# Shaping an antibody interface against an EAL domain protein

The starting design is an antibody Fv that sits against a largely helical patch of an EAL domain-containing protein from an Acidimicrobiales bacterium. All structures and binding outcomes here are computed predictions, not assay measurements.

Target: MKIDKSFVSEMHRRSEEFTIVRSMIDLGHNLGLKVVAEGVEHADDLQLLRRLGCDLAQGYHLARPLPVDELLGWLAAHEPSTILPRASM

Starting design: VH: EVQLQESGPSLVKPSQTLSLTCSVTGDSITSNDWSWIRKFPGNKLEYMGYILKSGSTSYHPSLKSRISITRDTSKNQHYLQLSSVTTEDTATYYCANRGLDYWGEGTLVTVSA VL: DIVLTQSPATLSVTPGDSVSLSCRASQSVDVALHWYQQKSHESPRLLIKYAEILASGIPSRFSGSGSGTDFTLSINSVETEDFGMYFCQQDLSSPPTFGGGTKLEIK

A model of the two together, with the target as the first chain:
């Protein structure tokens, strides 16, 4: 199950988008699915996704979705999104 | 970076309309949602309402009949109007973004005969 | 409206003490609970988003926890600049509401 970037980018600032993202995560999990958040560009949005139990996140110009905790760990070890991680090549 | 500044009269008479301006610099007002908050004597905060990027508004139910939040995109300003004020509307008025991570300096408005 | 009840109303402490401030919601606000600091003659300043996410530029001595109805703001080793008012705020349910505040003051 994928959450579109338009909801992800606004969820930190708008309660409607937050509620949609929360509901989609809960629905995906109730159906036994993994949930992927697309278009993650900011660390605080990624932290909120972890808090909500989102499974995977895709963004920062990385080619594939990563587990949310793994992407957080990658950001802690790396600078701005214009630099690709060497290990993911 | 986003900066907000409230302006308007500091004294308004009962039954009049309170009108305040929020001037925004460092961002376009059509790129965010914007809100008004007030702080009463005694440190009670009230979220008054907001205007969305689309121009749609949402207001605190207790204020709905008296409040209007509007904007002028050419001036990069948004506005609060509160009609039929009483002394109970005396407060410091703040403008902010909807997420409340950017606040203006606040302006004290006293409603007094 | 969701009522947020903050306790205690006043905390008197010495710099260096560690403190916890409570915020309780009348119904679940999930994790949509935020913390603000307001010092005399200043605007509110965001400290914590979504119960536990530290806002940009906020010292690591501040932390938050909780979900549902029971939330805590913790300050490890209070500094003189930390004295002032602390408010919790929810934005899950309309209208958004604030708590009544806790005053942190020097003993």

Numbering runs sequentially along each chain, not by an antibody scheme. Heavy-chain Asp33, Lys53 and Arg98 form salt bridges with target Arg14, Glu10 and Glu16, respectively. Light-chain Asp30, Lys49 and Glu52 pair likewise with target Arg22, Asp44 and Arg51, while light-chain Val31, Tyr50 and Leu92 gather around target Phe18.

## Step 1

What happens on changing light-chain Tyr50 to Glu and Asp91 to Ser?

Result: Predicted affinity falls sharply. Tyr50 hydrogen-bonds to the target's Met11 backbone and lies against its His12, Phe18 and Leu48. A charge probably suits this partly greasy site poorly, though the variant cannot be placed reliably.

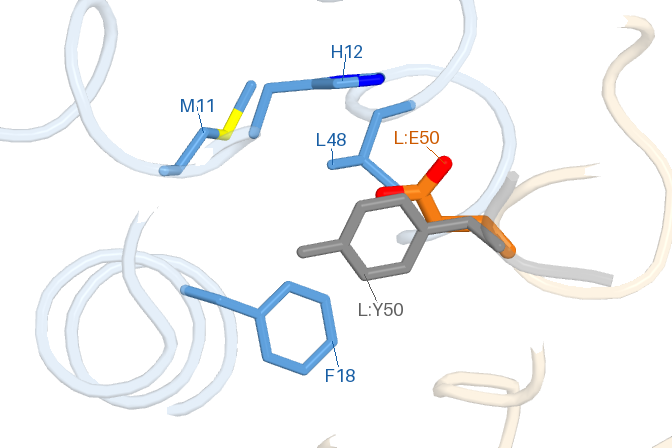
Light-chain Tyr50 (gray) to Glu (orange), overlaid on the earlier pose, with target Met11, His12, Phe18 and Leu48 (blue). Here and below, any dashes link polar atoms that lie close in one sampled model; some don't hold up in repeat predictions, and the text doesn't count them.

## Step 2

What about light-chain Val31 to Pro and Tyr50 to Met?

Result: The variant is predicted to bind far more weakly, with no dependable pose. Both original residues touch target Phe18. Methionine is hydrophobic but lacks tyrosine's ring and hydroxyl, and proline may distort its loop.

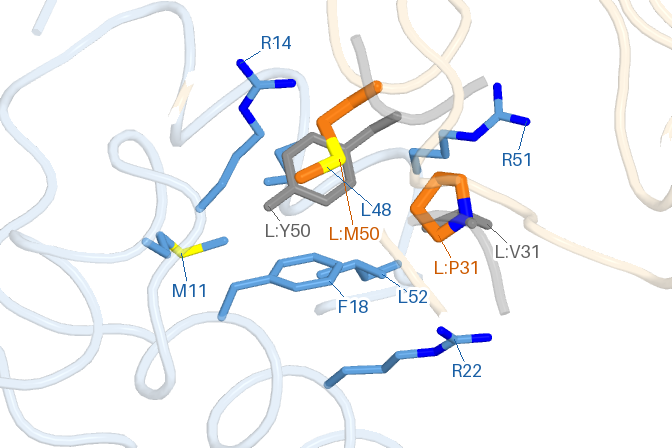
Light-chain Tyr50 to Met and Val31 to Pro, with target Met11, Phe18 and Arg51.

## Step 3

How do light-chain Asp30 to Thr, Tyr50 to Asp, Ile53 to Tyr and Asp91 to Ser fare?

Result: Predicted affinity is much lower. No clear pose emerges, but the mutations remove the acid paired with target Arg22, the ring beside target Phe18, and the isoleucine against target Gln47 and Leu48. Any could matter.

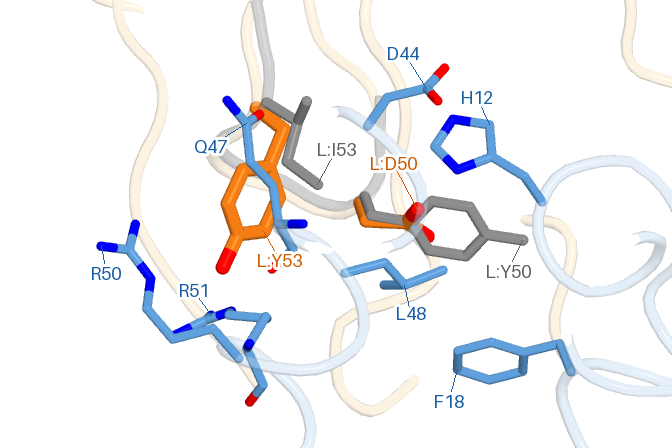
Light-chain Tyr50 to Asp and Ile53 to Tyr, overlaid on the earlier pose, with target Phe18, Gln47 and Leu48.

## Step 4

What follows from light-chain Asp30 to Ala and Glu52 to Asp?

Result: The pair is predicted to be very harmful, leaving the binding geometry uncertain. Alanine cannot form the salt bridge to target Arg22, and the shorter aspartate may struggle to reach target Arg51.

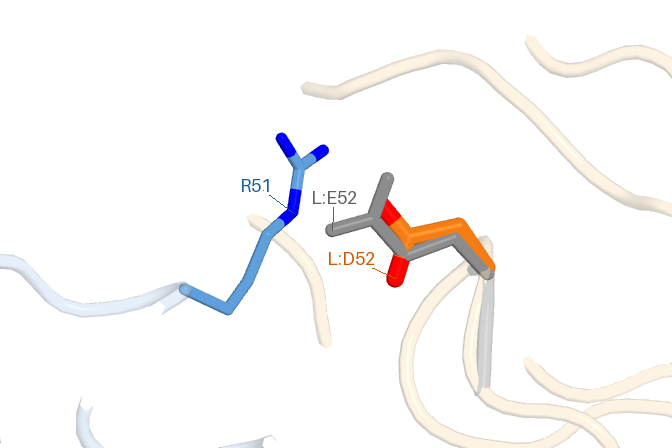
Light-chain Glu52 to Asp, overlaid on the earlier pose, with target Arg51.

## Step 5

Suppose we change heavy-chain Lys53 to Trp and light-chain Asp30 to Leu?

Result: This is predicted to diminish binding greatly. There is no trustworthy pose, but leaving target Glu10 and Arg22 without their charged partners is a plausible cause.

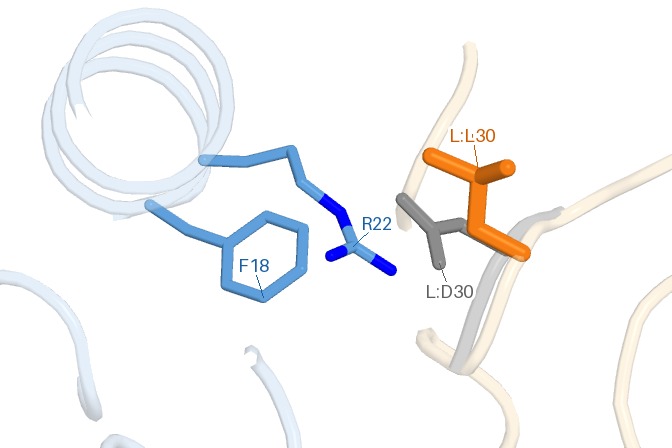
Light-chain Asp30 to Leu, overlaid on the earlier pose, with target Phe18 and Arg22.

## Step 6

What do heavy-chain Lys53 to Arg and light-chain Ser94 to Lys do?

Result: Predicted affinity rises, making this the current lead. Arginine keeps the bridge to target Glu10 despite the like charges of target Arg13 and Arg14 nearby. Lys94 pairs with target Glu16, where serine has no lasting contact, and light-chain Asp91 gains a backbone hydrogen bond to target Ser15. Either mutation could be responsible.

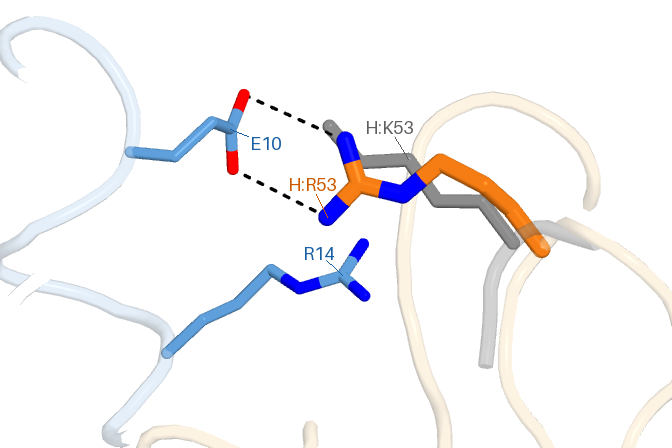
Heavy-chain Lys53 to Arg, with target Glu10 and Arg14.

## Step 7

How about heavy-chain Asn32 to Asp and Leu52 to Asp?

Result: The design is predicted to bind more tightly, and both mutations stay. Asp32 turns a glancing contact with target Arg13 into a salt bridge, while position 52 still only grazes target Arg14. Negative charge probably suits these adjacent arginines, although light-chain Asp91 loses its hydrogen bond.

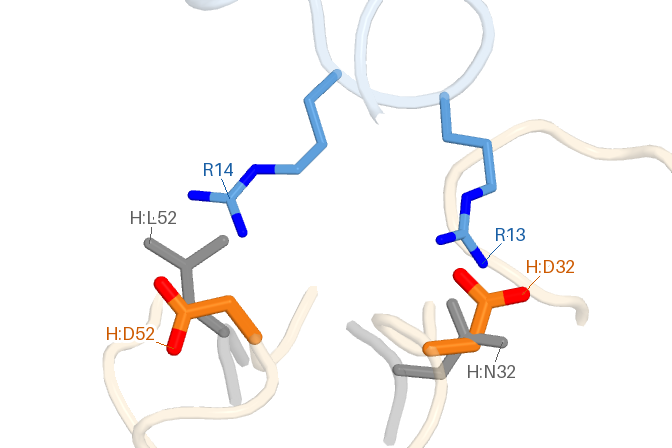
Heavy-chain Asn32 to Asp and Leu52 to Asp, with target Arg13 and Arg14.

## Step 8

What comes of heavy-chain Asp32 to Glu, Arg53 to His and Gly99 to Arg, plus light-chain Tyr50 to Arg?

Result: Predicted affinity falls steeply, and no reliable pose remains. Losing tyrosine's fit against target Phe18, weakening the bridge to target Glu10, or adding positive charge near target Arg13 could each contribute.

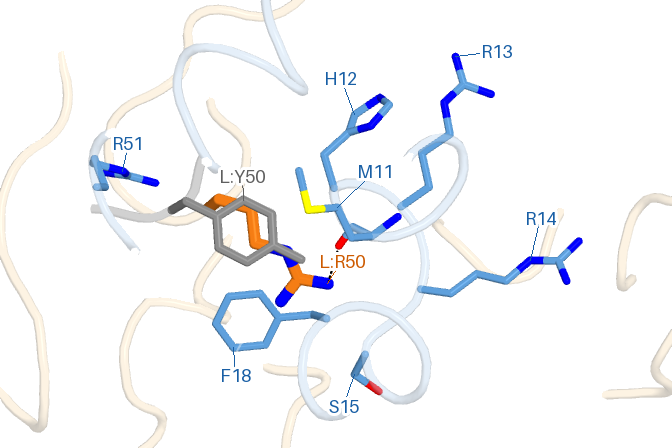
Light-chain Tyr50 to Arg, with target Met11, His12 and Phe18.

## Step 9

Where do heavy-chain Arg98 to Lys and Gly99 to Asp, with light-chain Ile53 to Phe and Leu92 to Val, take us?

Result: Predicted affinity is far lower. The antibody shifts. Lys98 retains the bridge to target Glu16, Asp99 hydrogen-bonds to target Ser15, and Phe53 adds contact with target Asp44. However, Val92 loses hold of target Phe18, and heavy-chain Arg53 and light-chain Lys94 lose their bridges. These losses apparently outweigh the gains.

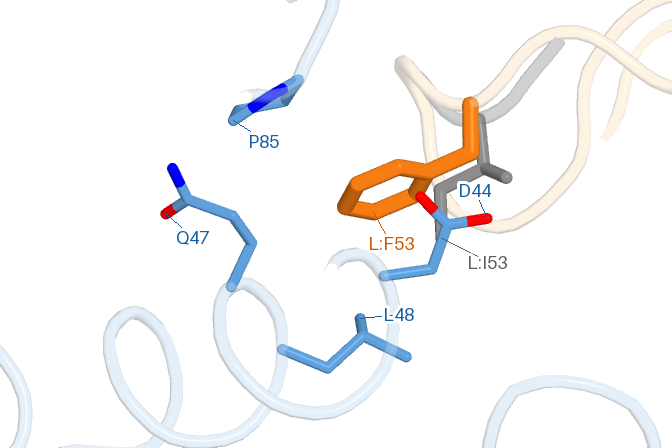
Light-chain Ile53 to Phe, with the earlier binder overlaid on the new pose, and target Asp44, Gln47 and Leu48.

## Step 10

What about heavy-chain Ser56 to Gly, Ser58 to Asn and Asp101 to Glu, with light-chain Asp91 to Ser?

Result: The set is predicted to boost binding and joins the current lead. Direct contacts explain little: Glu101 now brushes target Arg13, position 91 still skims target Ser15, and the others hold no contact. Elsewhere, light-chain Asp30 settles against target Phe18, and light-chain Tyr50 hydrogen-bonds to the target's His12 backbone.

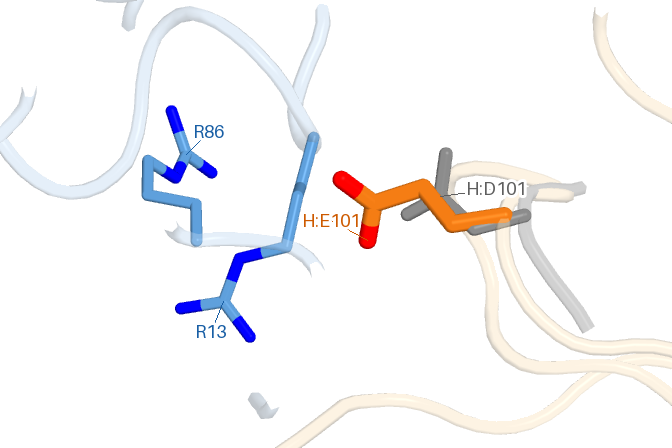
Heavy-chain Asp101 to Glu, with target Arg13 and Arg86.

## Step 11

How do heavy-chain Gly99 to Ala and light-chain Ala51 to Leu fare?

Result: Together they are predicted to be helpful, and both carry forward. Leu51 rests against target Arg51, which alanine scarcely reaches, while Ala99 grazes target His12 as well as Arg13. Light-chain Ile53 gains contact with target Asp44. Better packing may offset the light chain's losses: Tyr50's newer hydrogen bond, and Glu52's packing and Gly66's hydrogen bond with target Arg51.

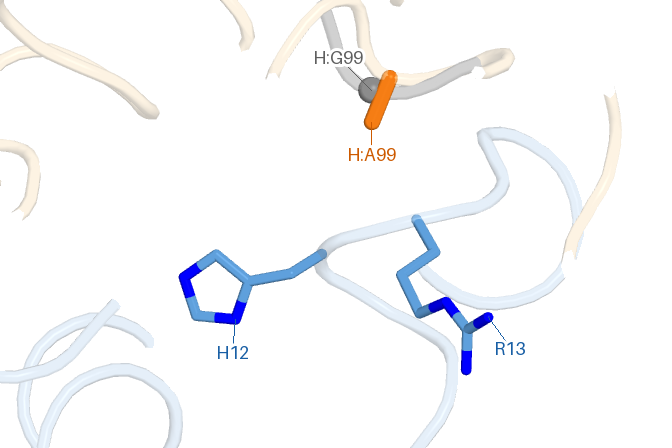
Heavy-chain Gly99 to Ala, with target His12 and Arg13.

## Step 12

What happens with heavy-chain Glu101 to Ser and light-chain Lys94 to Ser?

Result: Predicted affinity is about the same, so the current lead stands. Position 101 has no lasting contact either way. Lys94's bridge to target Glu16 disappears, suggesting it is dispensable here, perhaps because heavy-chain Arg98 also pairs with that glutamate.

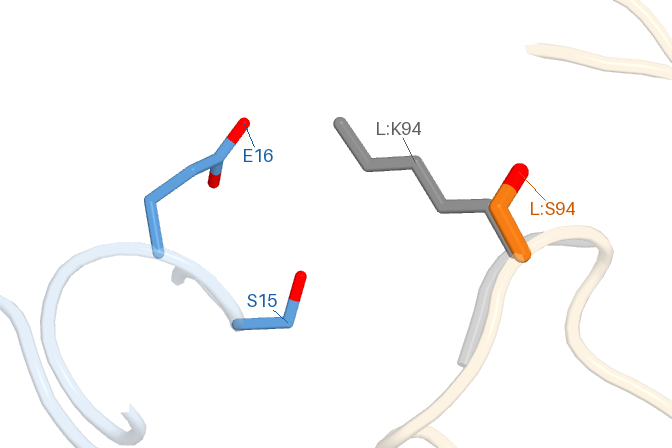
Light-chain Lys94 to Ser, with target Ser15 and Glu16.

## Step 13

Suppose we change heavy-chain Arg98 to Tyr and Ala99 to Gly?

Result: The variant is predicted to bind much more weakly. In a shifted pose, tyrosine meets target Arg13 and Arg14 but lacks arginine's hydrogen bond to target Ser15 and bridge to Glu16. Those losses probably matter, though glycine also gives up alanine's faint contacts.

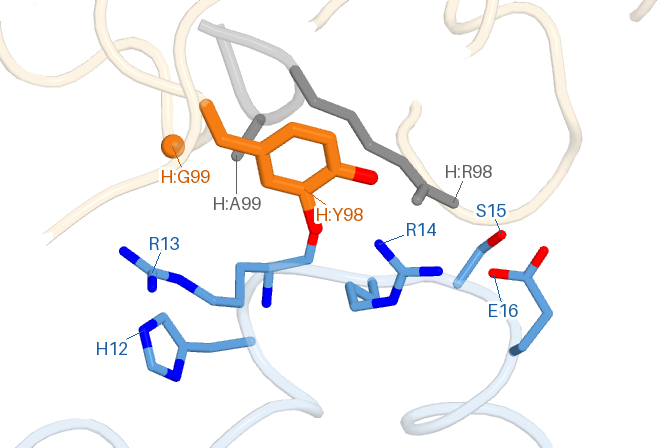
Heavy-chain Arg98 to Tyr and Ala99 to Gly, with target Arg13, Arg14, Ser15 and Glu16.

## Step 14

What of heavy-chain Arg53 to Trp, with light-chain Lys49 to Phe, Leu51 to Tyr and Ser56 to Leu?

Result: The combination is predicted to be very harmful. The antibody moves, bridges to target Glu10 and Asp44 vanish, Tyr51 hardly meets target Arg51, and position 56 leaves target Met89. Aromatic packing seems a poor substitute for these charge pairs.

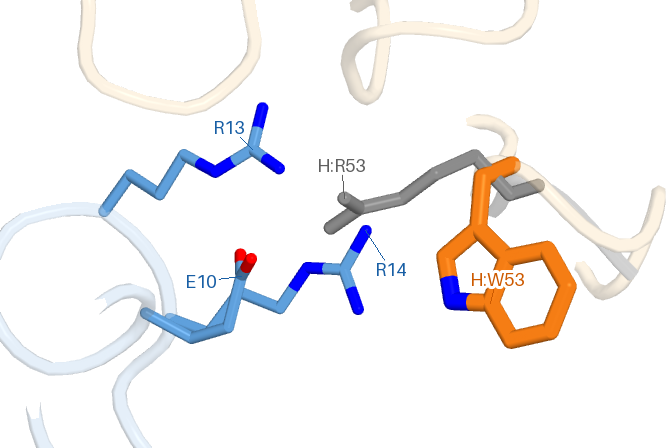
Heavy-chain Arg53 to Trp, with target Glu10, Arg13 and Arg14.

## Step 15

What do heavy-chain Ala99 to Tyr and light-chain Ser56 to Ile bring?

Result: Predicted affinity falls a long way. Tyrosine engages target Arg13 and Arg14, but the pose changes, heavy-chain Arg53 loses target Glu10, and position 56 loses target Met89. The bulky ring may gain contacts by displacing its neighbors.

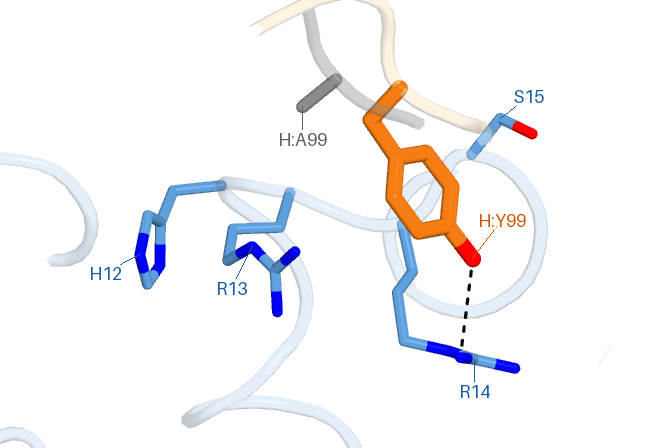
Heavy-chain Ala99 to Tyr, with target His12, Arg13, Arg14 and Ser15.

## Step 16

How about light-chain Tyr50 to Val and Ile53 to Tyr?

Result: These are predicted to diminish binding severely, with no convincing pose. Valine's side chain cannot hydrogen-bond to target Met11, and swapping small and large residues probably spoils the fit around target Leu48.

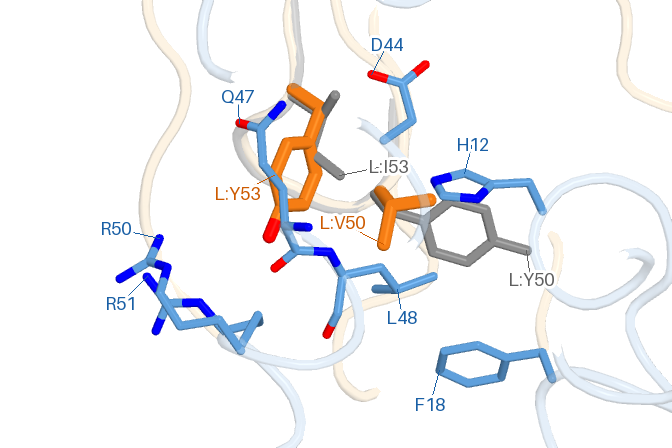
Light-chain Tyr50 to Val and Ile53 to Tyr, overlaid on the earlier pose, with target Phe18, Gln47 and Leu48.

## Step 17

What follows from light-chain Val31 to Phe and Ile53 to Val?

Result: Predicted affinity is much lower. Phe31 keeps target Arg51 but trades target Phe18 for Leu52, Val53 falls short of target Leu48, and light-chain Asp30 also slips off Phe18. Shape appears to matter even when hydrophobic character is preserved.

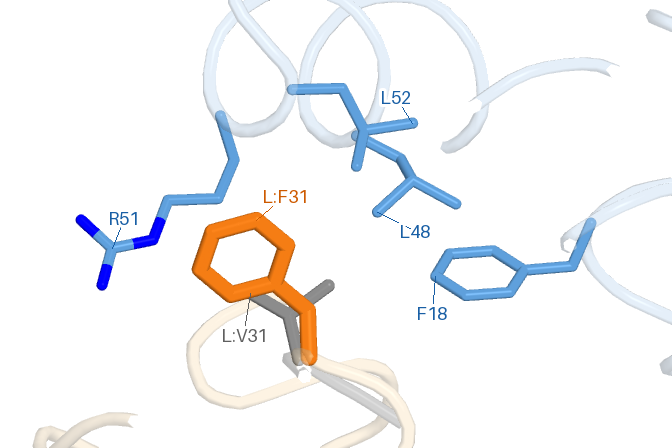
Light-chain Val31 to Phe, with target Phe18, Leu48, Arg51 and Leu52.

## What does this target want?

The best design comes from step 11 and is predicted to bind far more tightly than the start. It carries heavy-chain Asp32, Asp52, Arg53, Gly56, Asn58, Ala99 and Glu101, and light-chain Leu51, Ser91 and Lys94.

Final design: VH: EVQLQESGPSLVKPSQTLSLTCSVTGDSITSDDWSWIRKFPGNKLEYMGYIDRSGGTNYHPSLKSRISITRDTSKNQHYLQLSSVTTEDTATYYCANRALEYWGEGTLVTVSA VL: DIVLTQSPATLSVTPGDSVSLSCRASQSVDVALHWYQQKSHESPRLLIKYLEILASGIPSRFSGSGSGTDFTLSINSVETEDFGMYFCQQSLSKPPTFGGGTKLEIK

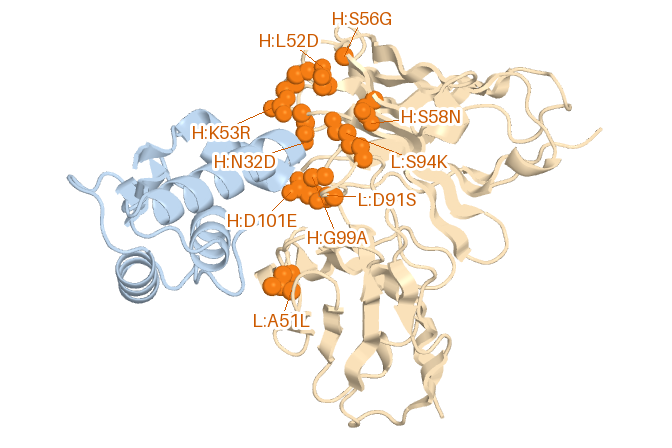
The final complex, with the target pale blue, the binder pale orange and side chains changed from the start as orange spheres.

The predictions favor a fitted hydrophobic patch over target Phe18 and Leu48, built from light-chain Val31, Tyr50, Ile53 and Leu92, with light-chain Leu51 against target Arg51. Around it, they favor complementary charges. On the heavy chain, acids at 32 and 33 face target Arg13 and Arg14, and arginines at 53 and 98 face target Glu10 and Glu16. On the light chain, Asp30, Lys49 and Glu52 meet target Arg22, Asp44 and Arg51.

Because the mutations come in groups, individual roles remain inferences. Still, the predictions argue against replacing light-chain Tyr50, resizing light-chain 31 or 53, putting bulk or charge at heavy-chain 99, and trading salt bridges for hydrophobic side chains.